The target is a DUF5659 domain-containing protein from Fictibacillus, and the sequence used here may be just one domain of it. The binding site is mostly helical, mixing aromatic and aliphatic side chains with charged and polar ones. The binder is a 121-residue nanobody. Every structure and outcome below is a model's prediction, plausible but untested by experiment.

Target sequence: MTASQEYFEEKAKIDLLLNQGYTITKVTENLDGATVVFEAANQRNQEVLLIETADARKYFSSIMVSLQKNLTLAE

Starting nanobody: QVQLQESGGGLVQPGGSLRLSCAASGRTSSIISMSWFRQAPGKEREFVATADLLIDKTFYADSVQGRFTVSRDNAKNTVYLQMNSLKPEDTAVYYCAIERLIGFIVIKNYWGQGTQVTVSS

Backbone model:
Amino acid sequence: MTASQEYFEEKAKIDLLLNQGYTITKVTENLDGATVVFEAANQRNQEVLLIETADARKYFSSIMVSLQKNLTLAE
Amino acid sequence: QVQLQESGGGLVQPGGSLRLSCAASGRTSSIISMSWFRQAPGKEREFVATADLLIDKTFYADSVQGRFTVSRDNAKNTVYLQMNSLKPEDTAVYYCAIERLIGFIVIKNYWGQGTQVTVSS
């Protein structure tokens, strides 16, 4: 499996959880990758992904930064 | 709303080159990737190339690696596909596609009618 195929597979997993309404609640970095905890809005469902490729780690980090810039929805 | 317009297709001899364009208009600030796919008659649509804007990298299918180059002009919201050393196997309708990030949701869309590329002697 090529490095680009590994990235696209990990991206697809991240996209799927985000599109189901999960949010990233915890990220633990280690030498082998990042453990990313996703929680549903009801806080009863949790999914955990191990994200190994550098590109996918940059991808979810860039999404989190972009979302921080867009979270100023003051009421 | 984002509108995509592909252009640049045509008839070319084997070994020739073409440059495809995909211009995006409308609310383009949400675009996080711009990609090319192709579909030959009777075959499945296949990935060709992508410009991933979040990680600032380009990716290519093995069948086109080294022959095709994707590039973009952020000021014009346009992505290009430079196709060199064309082969009859590259004959297909080429489609531009984008991904958009809206809140937490990644929206995957394919737009336009495509542009025909025909490689024949």

Numbering runs sequentially along each chain and follows no antibody scheme. At the start, the nanobody's CDR2 loop lies against target Ser4, Tyr7, Phe8, Asp55, Lys58, Tyr59, Ser62 and Ile63. Its CDR3 loop reaches target Lys11, Asp15, Asn19, Thr23, Ile63 and Leu67. Each step edits the current lead, the best nanobody so far, and is judged against it.

## Step 1: position 105

Q: What does Ile105Val, in CDR3, do?

A: Predicted binding is essentially unchanged. Isoleucine rests against target Asn19, while the shorter valine only grazes it, suggesting that this packing contributes little. The starting design remains the current lead.

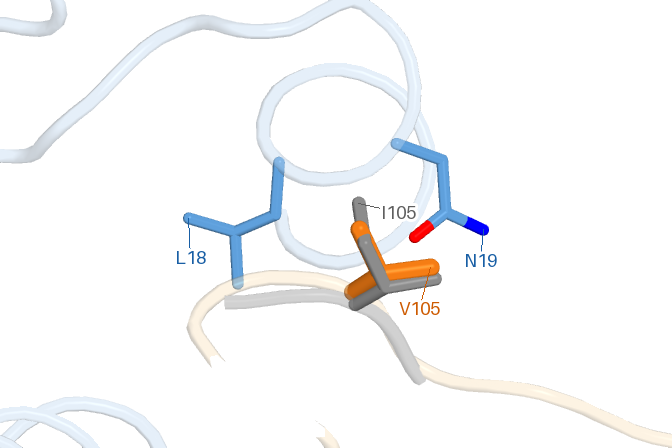
Ile105Val near target Leu18 and Asn19, with the old side chain gray, the new one orange and target residues blue. Here and below, any dashes link polar atoms that lie close in one sampled model; only those that persist from model to model count as bonds in the text.

## Step 2: positions 54 and 99

Q: How does Leu54Phe in CDR2 fare together with Glu99Lys in CDR3?

A: Predicted binding is greatly reduced, and the model cannot place the variant reliably. Leu54 sits against target Tyr59, Ser62 and Ile63, where a rigid ring might not fit. Glu99 forms a salt bridge with target Lys11, which a lysine would repel. Either edit could be responsible, and neither is kept.

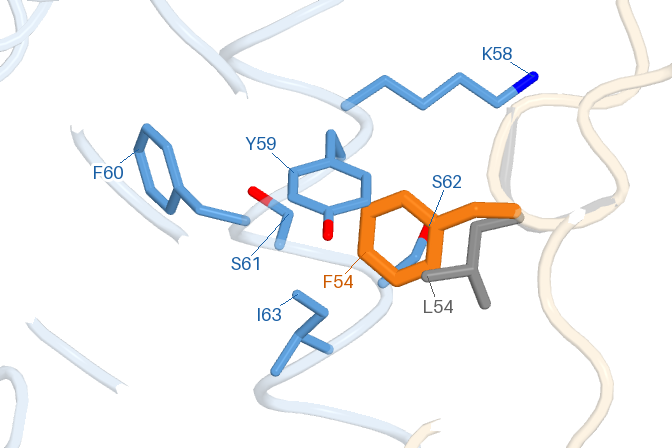
Leu54Phe, laid onto the earlier design's pose, near target Tyr59, Ser62 and Ile63.

## Step 3: positions 52 and 54

Q: What if Leu54Phe is paired with Asp52Tyr, also in CDR2?

A: The pair is predicted to be very harmful, leaving no dependable binding position. Asp52 hydrogen-bonds to target Tyr7, a bond that a much larger tyrosine may be unable to reproduce. Phe54 is a suspect common to this step and the previous one, but it is never tested alone. Both edits are dropped.

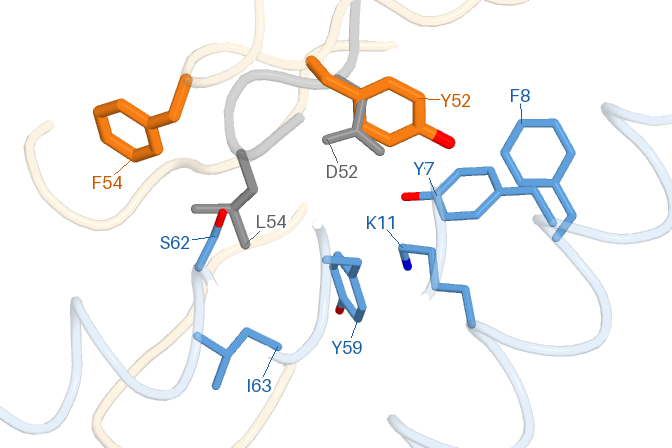
Leu54Phe and Asp52Tyr, laid onto the earlier design's pose, near target Tyr7, Tyr59, Ser62 and Ile63.

## Step 4: position 101

Q: What follows from Leu101Met in CDR3?

A: The edit is predicted to be harmless, with no clear gain. Methionine touches target Ile63 just as leucine does, and their similar size and nonpolar character probably make them interchangeable here. Leu101 stays.

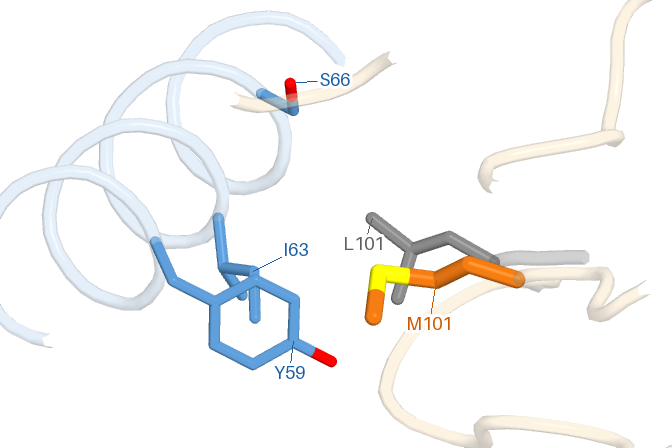
Leu101Met beside target Tyr59, Ile63 and Ser66.

## Step 5: position 104

Q: How does the design respond to Phe104Gly in CDR3?

A: Predicted binding is improved. The phenylalanine leans on target Thr23 and Leu67, whereas glycine only brushes Leu18 and Leu67. Lost packing does not explain a gain, but glycine's backbone freedom may let the loop settle more comfortably. This variant becomes the current lead.

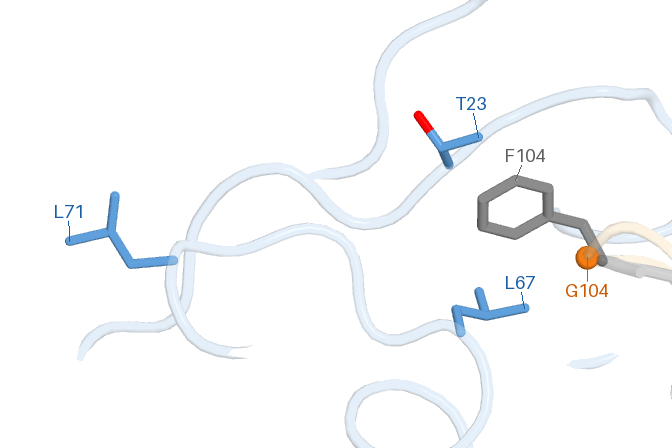
Phe104Gly near target Thr23, Leu67 and Leu71.

## Step 6: position 101

Q: What is the effect of Leu101Trp?

A: It is predicted to be harmful. Tryptophan keeps leucine's contact with target Ile63 and also reaches Leu18 and Leu67. The wider nonpolar contact brings no benefit, perhaps because the bulky ring displaces the loop. The edit is discarded.

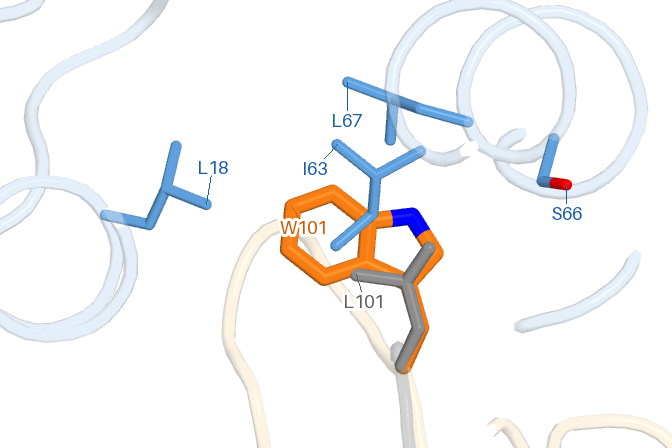
Leu101Trp among target Leu18, Ile63, Ser66 and Leu67.

## Step 7: position 57

Q: Does Lys57Arg, in CDR2, make a difference?

A: Predicted binding stays about the same. Both positively charged side chains lie against target Asp55 and form a salt bridge with it, so either seems to serve. The current lead keeps Lys57.

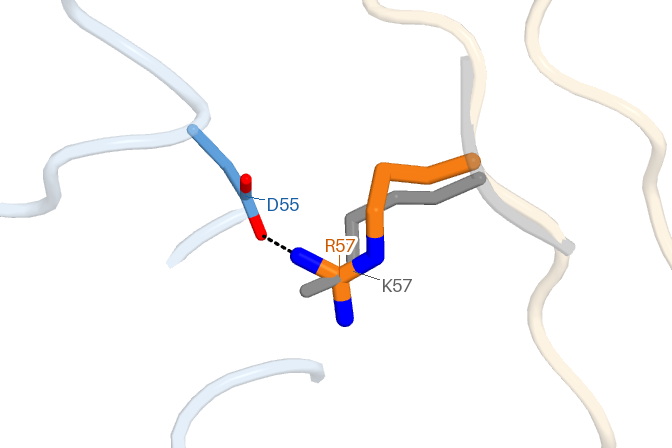
Lys57Arg beside target Asp55.

## Step 8: position 54

Q: What happens with Leu54Met?

A: This edit is predicted to be helpful. Like leucine, methionine nestles against target Tyr59, Ser62 and Ile63, with a backbone hydrogen bond to Ser62. The partners are the same, so the gain may come from an unbranched, flexible side chain fitting them more closely. Met54 joins Gly104 in the current lead.

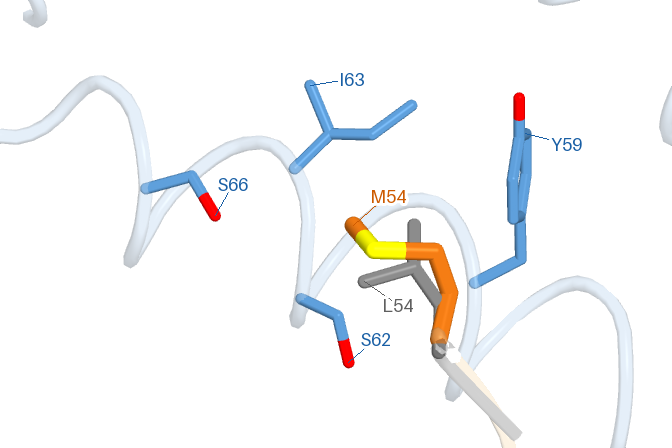
Leu54Met with target Tyr59, Ser62, Ile63 and Ser66.

## Step 9: position 55

Q: What comes of Ile55Leu in CDR2?

A: Predicted binding is sharply reduced. Both residues contact target Tyr7, Asp55, Lys58 and Tyr59, and both make a backbone hydrogen bond to Lys58, so the contacts do not explain the drop. Isoleucine branches closer to the backbone, a shape that may suit this spot or steady the loop. It is retained.

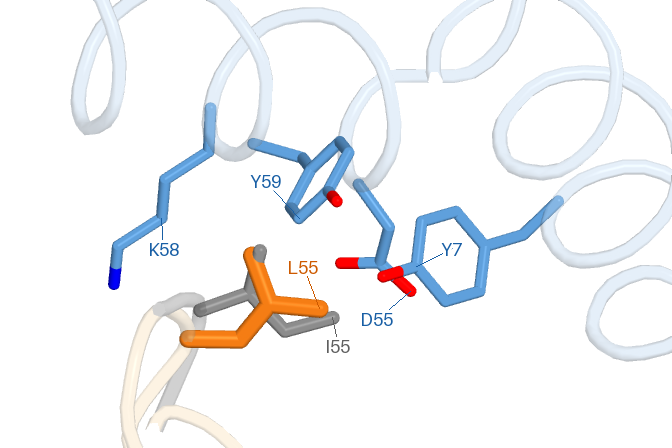
Ile55Leu among target Tyr7, Asp55, Lys58 and Tyr59.

## Step 10: position 101

Q: How does Leu101Arg fare?

A: Predicted binding is reduced. In the current lead, Leu101 touches both target Ile63 and Leu67. Arginine keeps Ile63 but trades Leu67 for a hydrogen bond to Ser66, apparently a poor exchange on this largely nonpolar patch. Leucine stays.

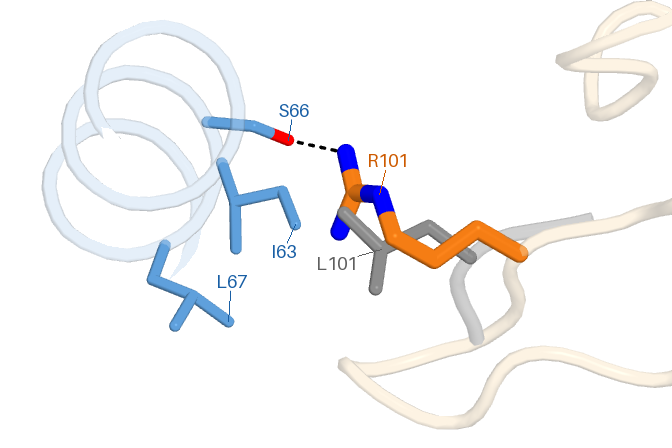
Leu101Arg near target Ile63, Ser66 and Leu67.

## Step 11: position 55

Q: What does Ile55Lys do?

A: It is predicted to be severely harmful, and the model finds no trustworthy arrangement of the complex. Although target Asp55 offers an opposite charge, lysine would replace isoleucine's compact packing with a charged chain beside target Tyr7, Tyr59 and the positive Lys58. That mismatch is a plausible cause, and the edit is dropped.

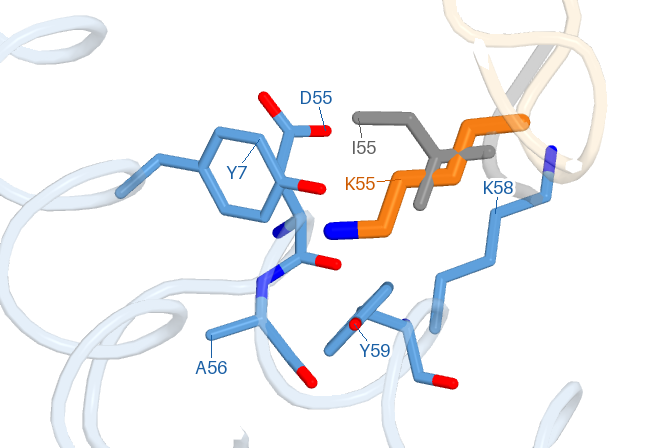
Ile55Lys, laid onto the earlier design's pose, near target Tyr7, Asp55, Lys58 and Tyr59.

## Step 12: position 101

Q: What is the result of Leu101Val?

A: The edit reduces predicted binding and is not kept. Leucine sits firmly against target Ile63 and Leu67, while valine only skims them and Ser66. Taken with the methionine, tryptophan and arginine results, this suggests a preference for a medium-sized nonpolar side chain.

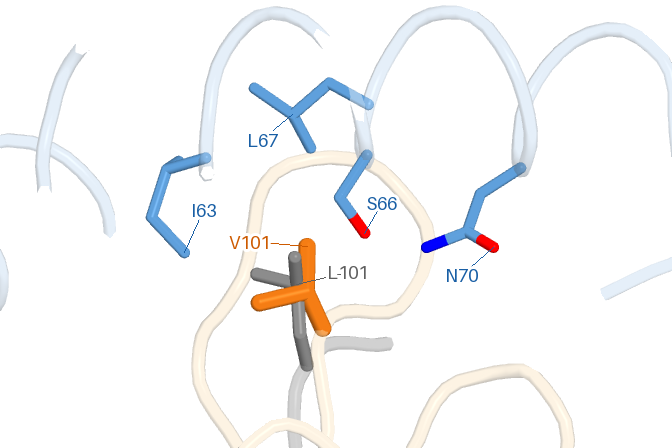
Leu101Val near target Ile63, Ser66 and Leu67.

## Step 13: position 99

Q: How does Glu99Tyr affect the design?

A: Predicted binding is greatly reduced, and the nanobody's placement becomes uncertain. Tyrosine removes an unfavorable charge near target Asp15, but it also removes the salt bridge to Lys11 and adds bulk. The bridge probably outweighs the repulsion, which also fits step 2. Glu99 remains.

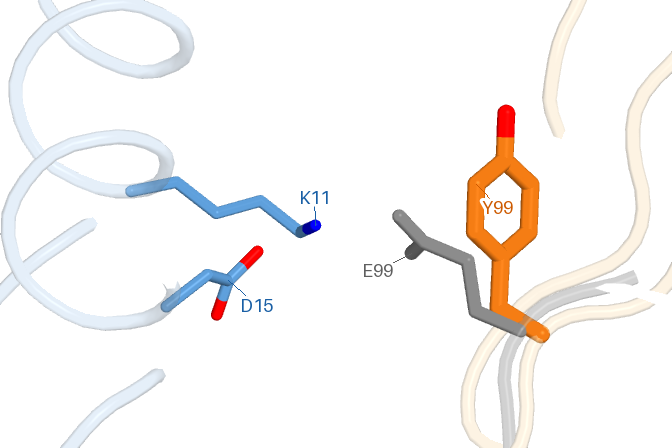
Glu99Tyr, laid onto the earlier design's pose, near target Lys11 and Asp15.

## Step 14: positions 57 and 106

Q: What happens when Lys57Asn in CDR2 accompanies Val106Arg in CDR3?

A: Together they are predicted to be very harmful, yielding no reliable complex. Neutral asparagine cannot keep the salt bridge to target Asp55. Val106 lies against target Asp15 with its backbone hydrogen-bonded to Asn19, and a long arginine might upset that fit despite complementing the aspartate's charge. The two effects cannot be separated, and neither edit is kept.

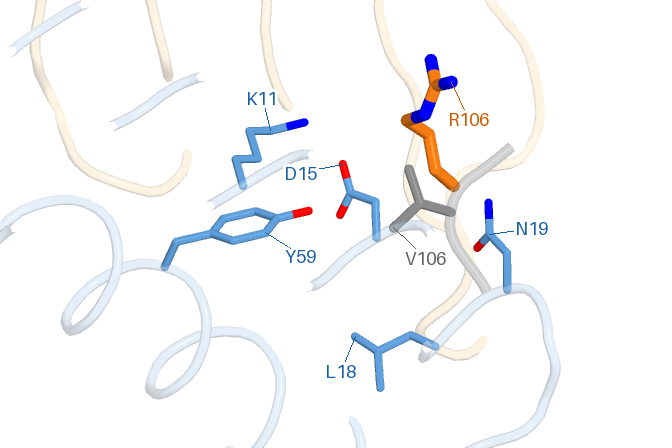
Val106Arg near target Lys11, Asp15, Leu18 and Asn19.

## Step 15: positions 59 and 105

Q: What do Phe59Ile in CDR2 and Ile105Arg in CDR3 do together?

A: Predicted binding is improved. Ile59 keeps phenylalanine's contacts with target Tyr7 and Phe8 but loses Ser4, and the nanobody's framework residue Phe47 now meets Phe8. Arg105 rests against target Asn19, as isoleucine does. A smaller residue 59 may let the framework approach, and arginine may suit the polar surroundings of Asn19, but neither edit can be credited alone. Both enter the current lead.

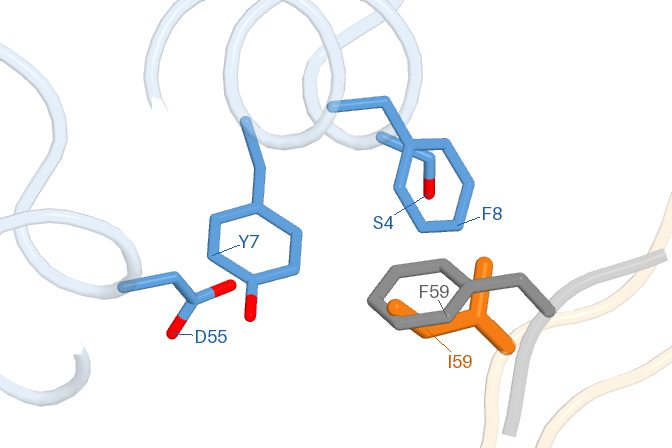
Phe59Ile near target Ser4, Tyr7, Phe8 and Asp55.

## Step 16: position 55

Q: How does Ile55Leu fare in the new current lead?

A: Predicted binding is again reduced, though less steeply. Leucine keeps the contacts with target Tyr7, Asp55, Lys58 and Tyr59, and restores a backbone hydrogen bond to Lys58 that the current lead lacks. However, the nanobody's Thr50 loses its packing against target Phe8, as does its Asp52 against Tyr7. Leucine's shape may shift the rest of CDR2, and Ile55 stays.

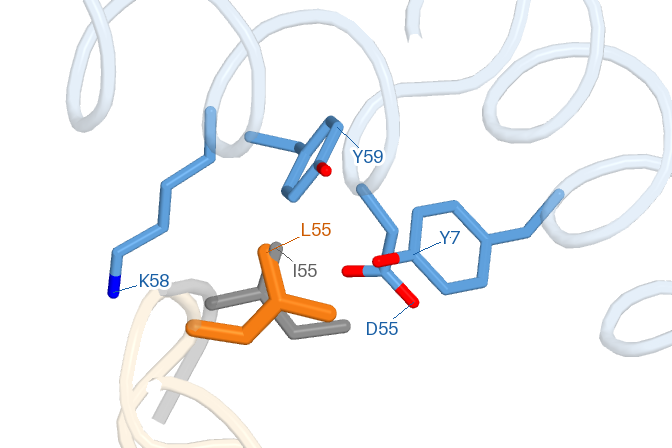
Ile55Leu beside target Tyr7, Asp55, Lys58 and Tyr59.

## Step 17: position 108

Q: What does Lys108Asn, in CDR3, do?

A: Predicted binding is about unchanged. In the starting design, Lys108 forms a salt bridge with target Asp15 while sitting near the like-charged Lys11. By now it makes no consistent target contact, and neither does asparagine, so there seems little to gain or lose. Lys108 stays.

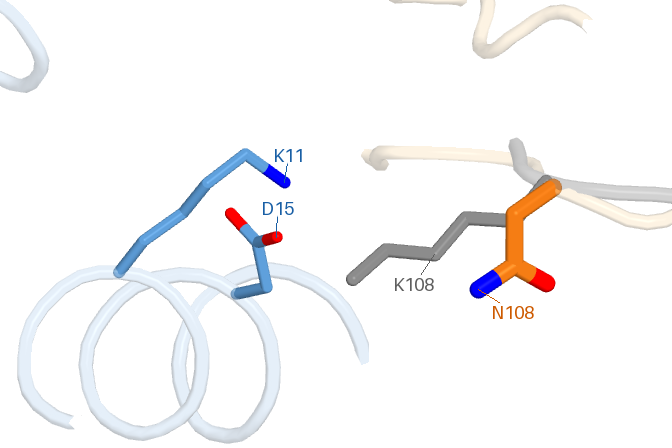
Lys108Asn with target Lys11 and Asp15.

## Step 18: positions 55 and 56

Q: What results from combining Ile55Lys with Asp56Tyr in CDR2?

A: The combination is predicted to be very harmful, and the model cannot settle on a bound position. Ile55 fills the space by target Tyr7, Asp55, Lys58 and Tyr59, while Asp56 only grazes Lys58. Ile55Lys alone has a similar effect in step 11, so it is probably enough to explain this result, leaving the role of Tyr56 unknown. Neither is kept.

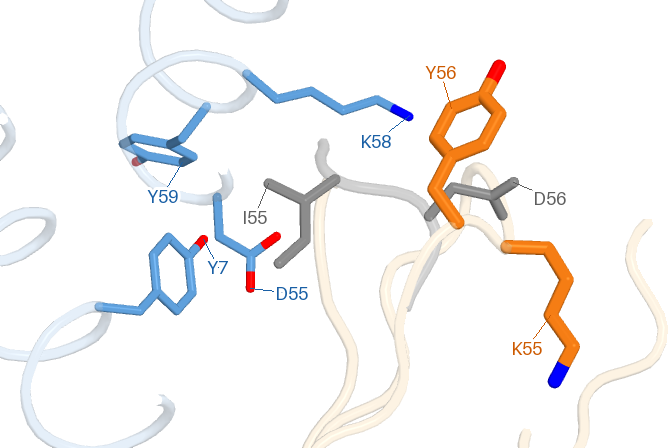
Ile55Lys and Asp56Tyr, laid onto the earlier design's pose, near target Tyr7, Asp55, Lys58 and Tyr59.

## The final design

The best design overall comes from step 15 and carries Leu54Met, Phe59Ile, Phe104Gly and Ile105Arg. Its predicted binding is greatly improved over the start, and its interface is modelled with confidence.

Final nanobody: QVQLQESGGGLVQPGGSLRLSCAASGRTSSIISMSWFRQAPGKEREFVATADLMIDKTIYADSVQGRFTVSRDNAKNTVYLQMNSLKPEDTAVYYCAIERLIGGRVIKNYWGQGTQVTVSS

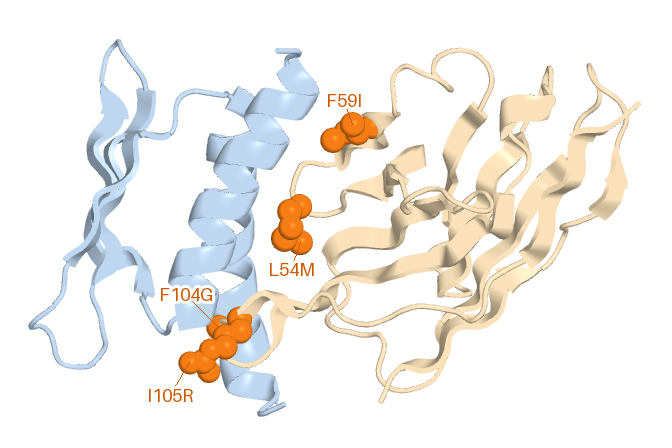
The whole final complex, with the target pale blue, the nanobody pale orange and side chains that differ from the start as orange spheres.

## What this target wants

In CDR2, the predictions favor nonpolar side chains of particular shapes: isoleucine at 55, against target Tyr7, Lys58 and Tyr59, and flexible methionine at 54, against Tyr59 and Ser62. The nanobody's Phe47, Thr50 and Ile59 cover target Phe8, while its Asp52 hydrogen-bonds to Tyr7. They also favor keeping the charge pairs, with lysine or arginine at 57 facing target Asp55 and glutamate at 99 facing Lys11.

In CDR3, the predictions favor leucine or methionine at 101, by target Ile63 and Leu67, and glycine over phenylalanine at 104. Val106 lies against target Asp15 and holds Asn19 through its backbone. Position 105 appears tolerant, and 108 seems to matter little.

The edits to avoid, on these predictions, are leucine or lysine at 55, tyrosine at 99, and a bulky, short or charged residue at 101. Phe54, Tyr52, Tyr56, Asn57, Lys99 and Arg106 appear only in unfavorable pairs, so they call for caution, though their individual effects remain unknown.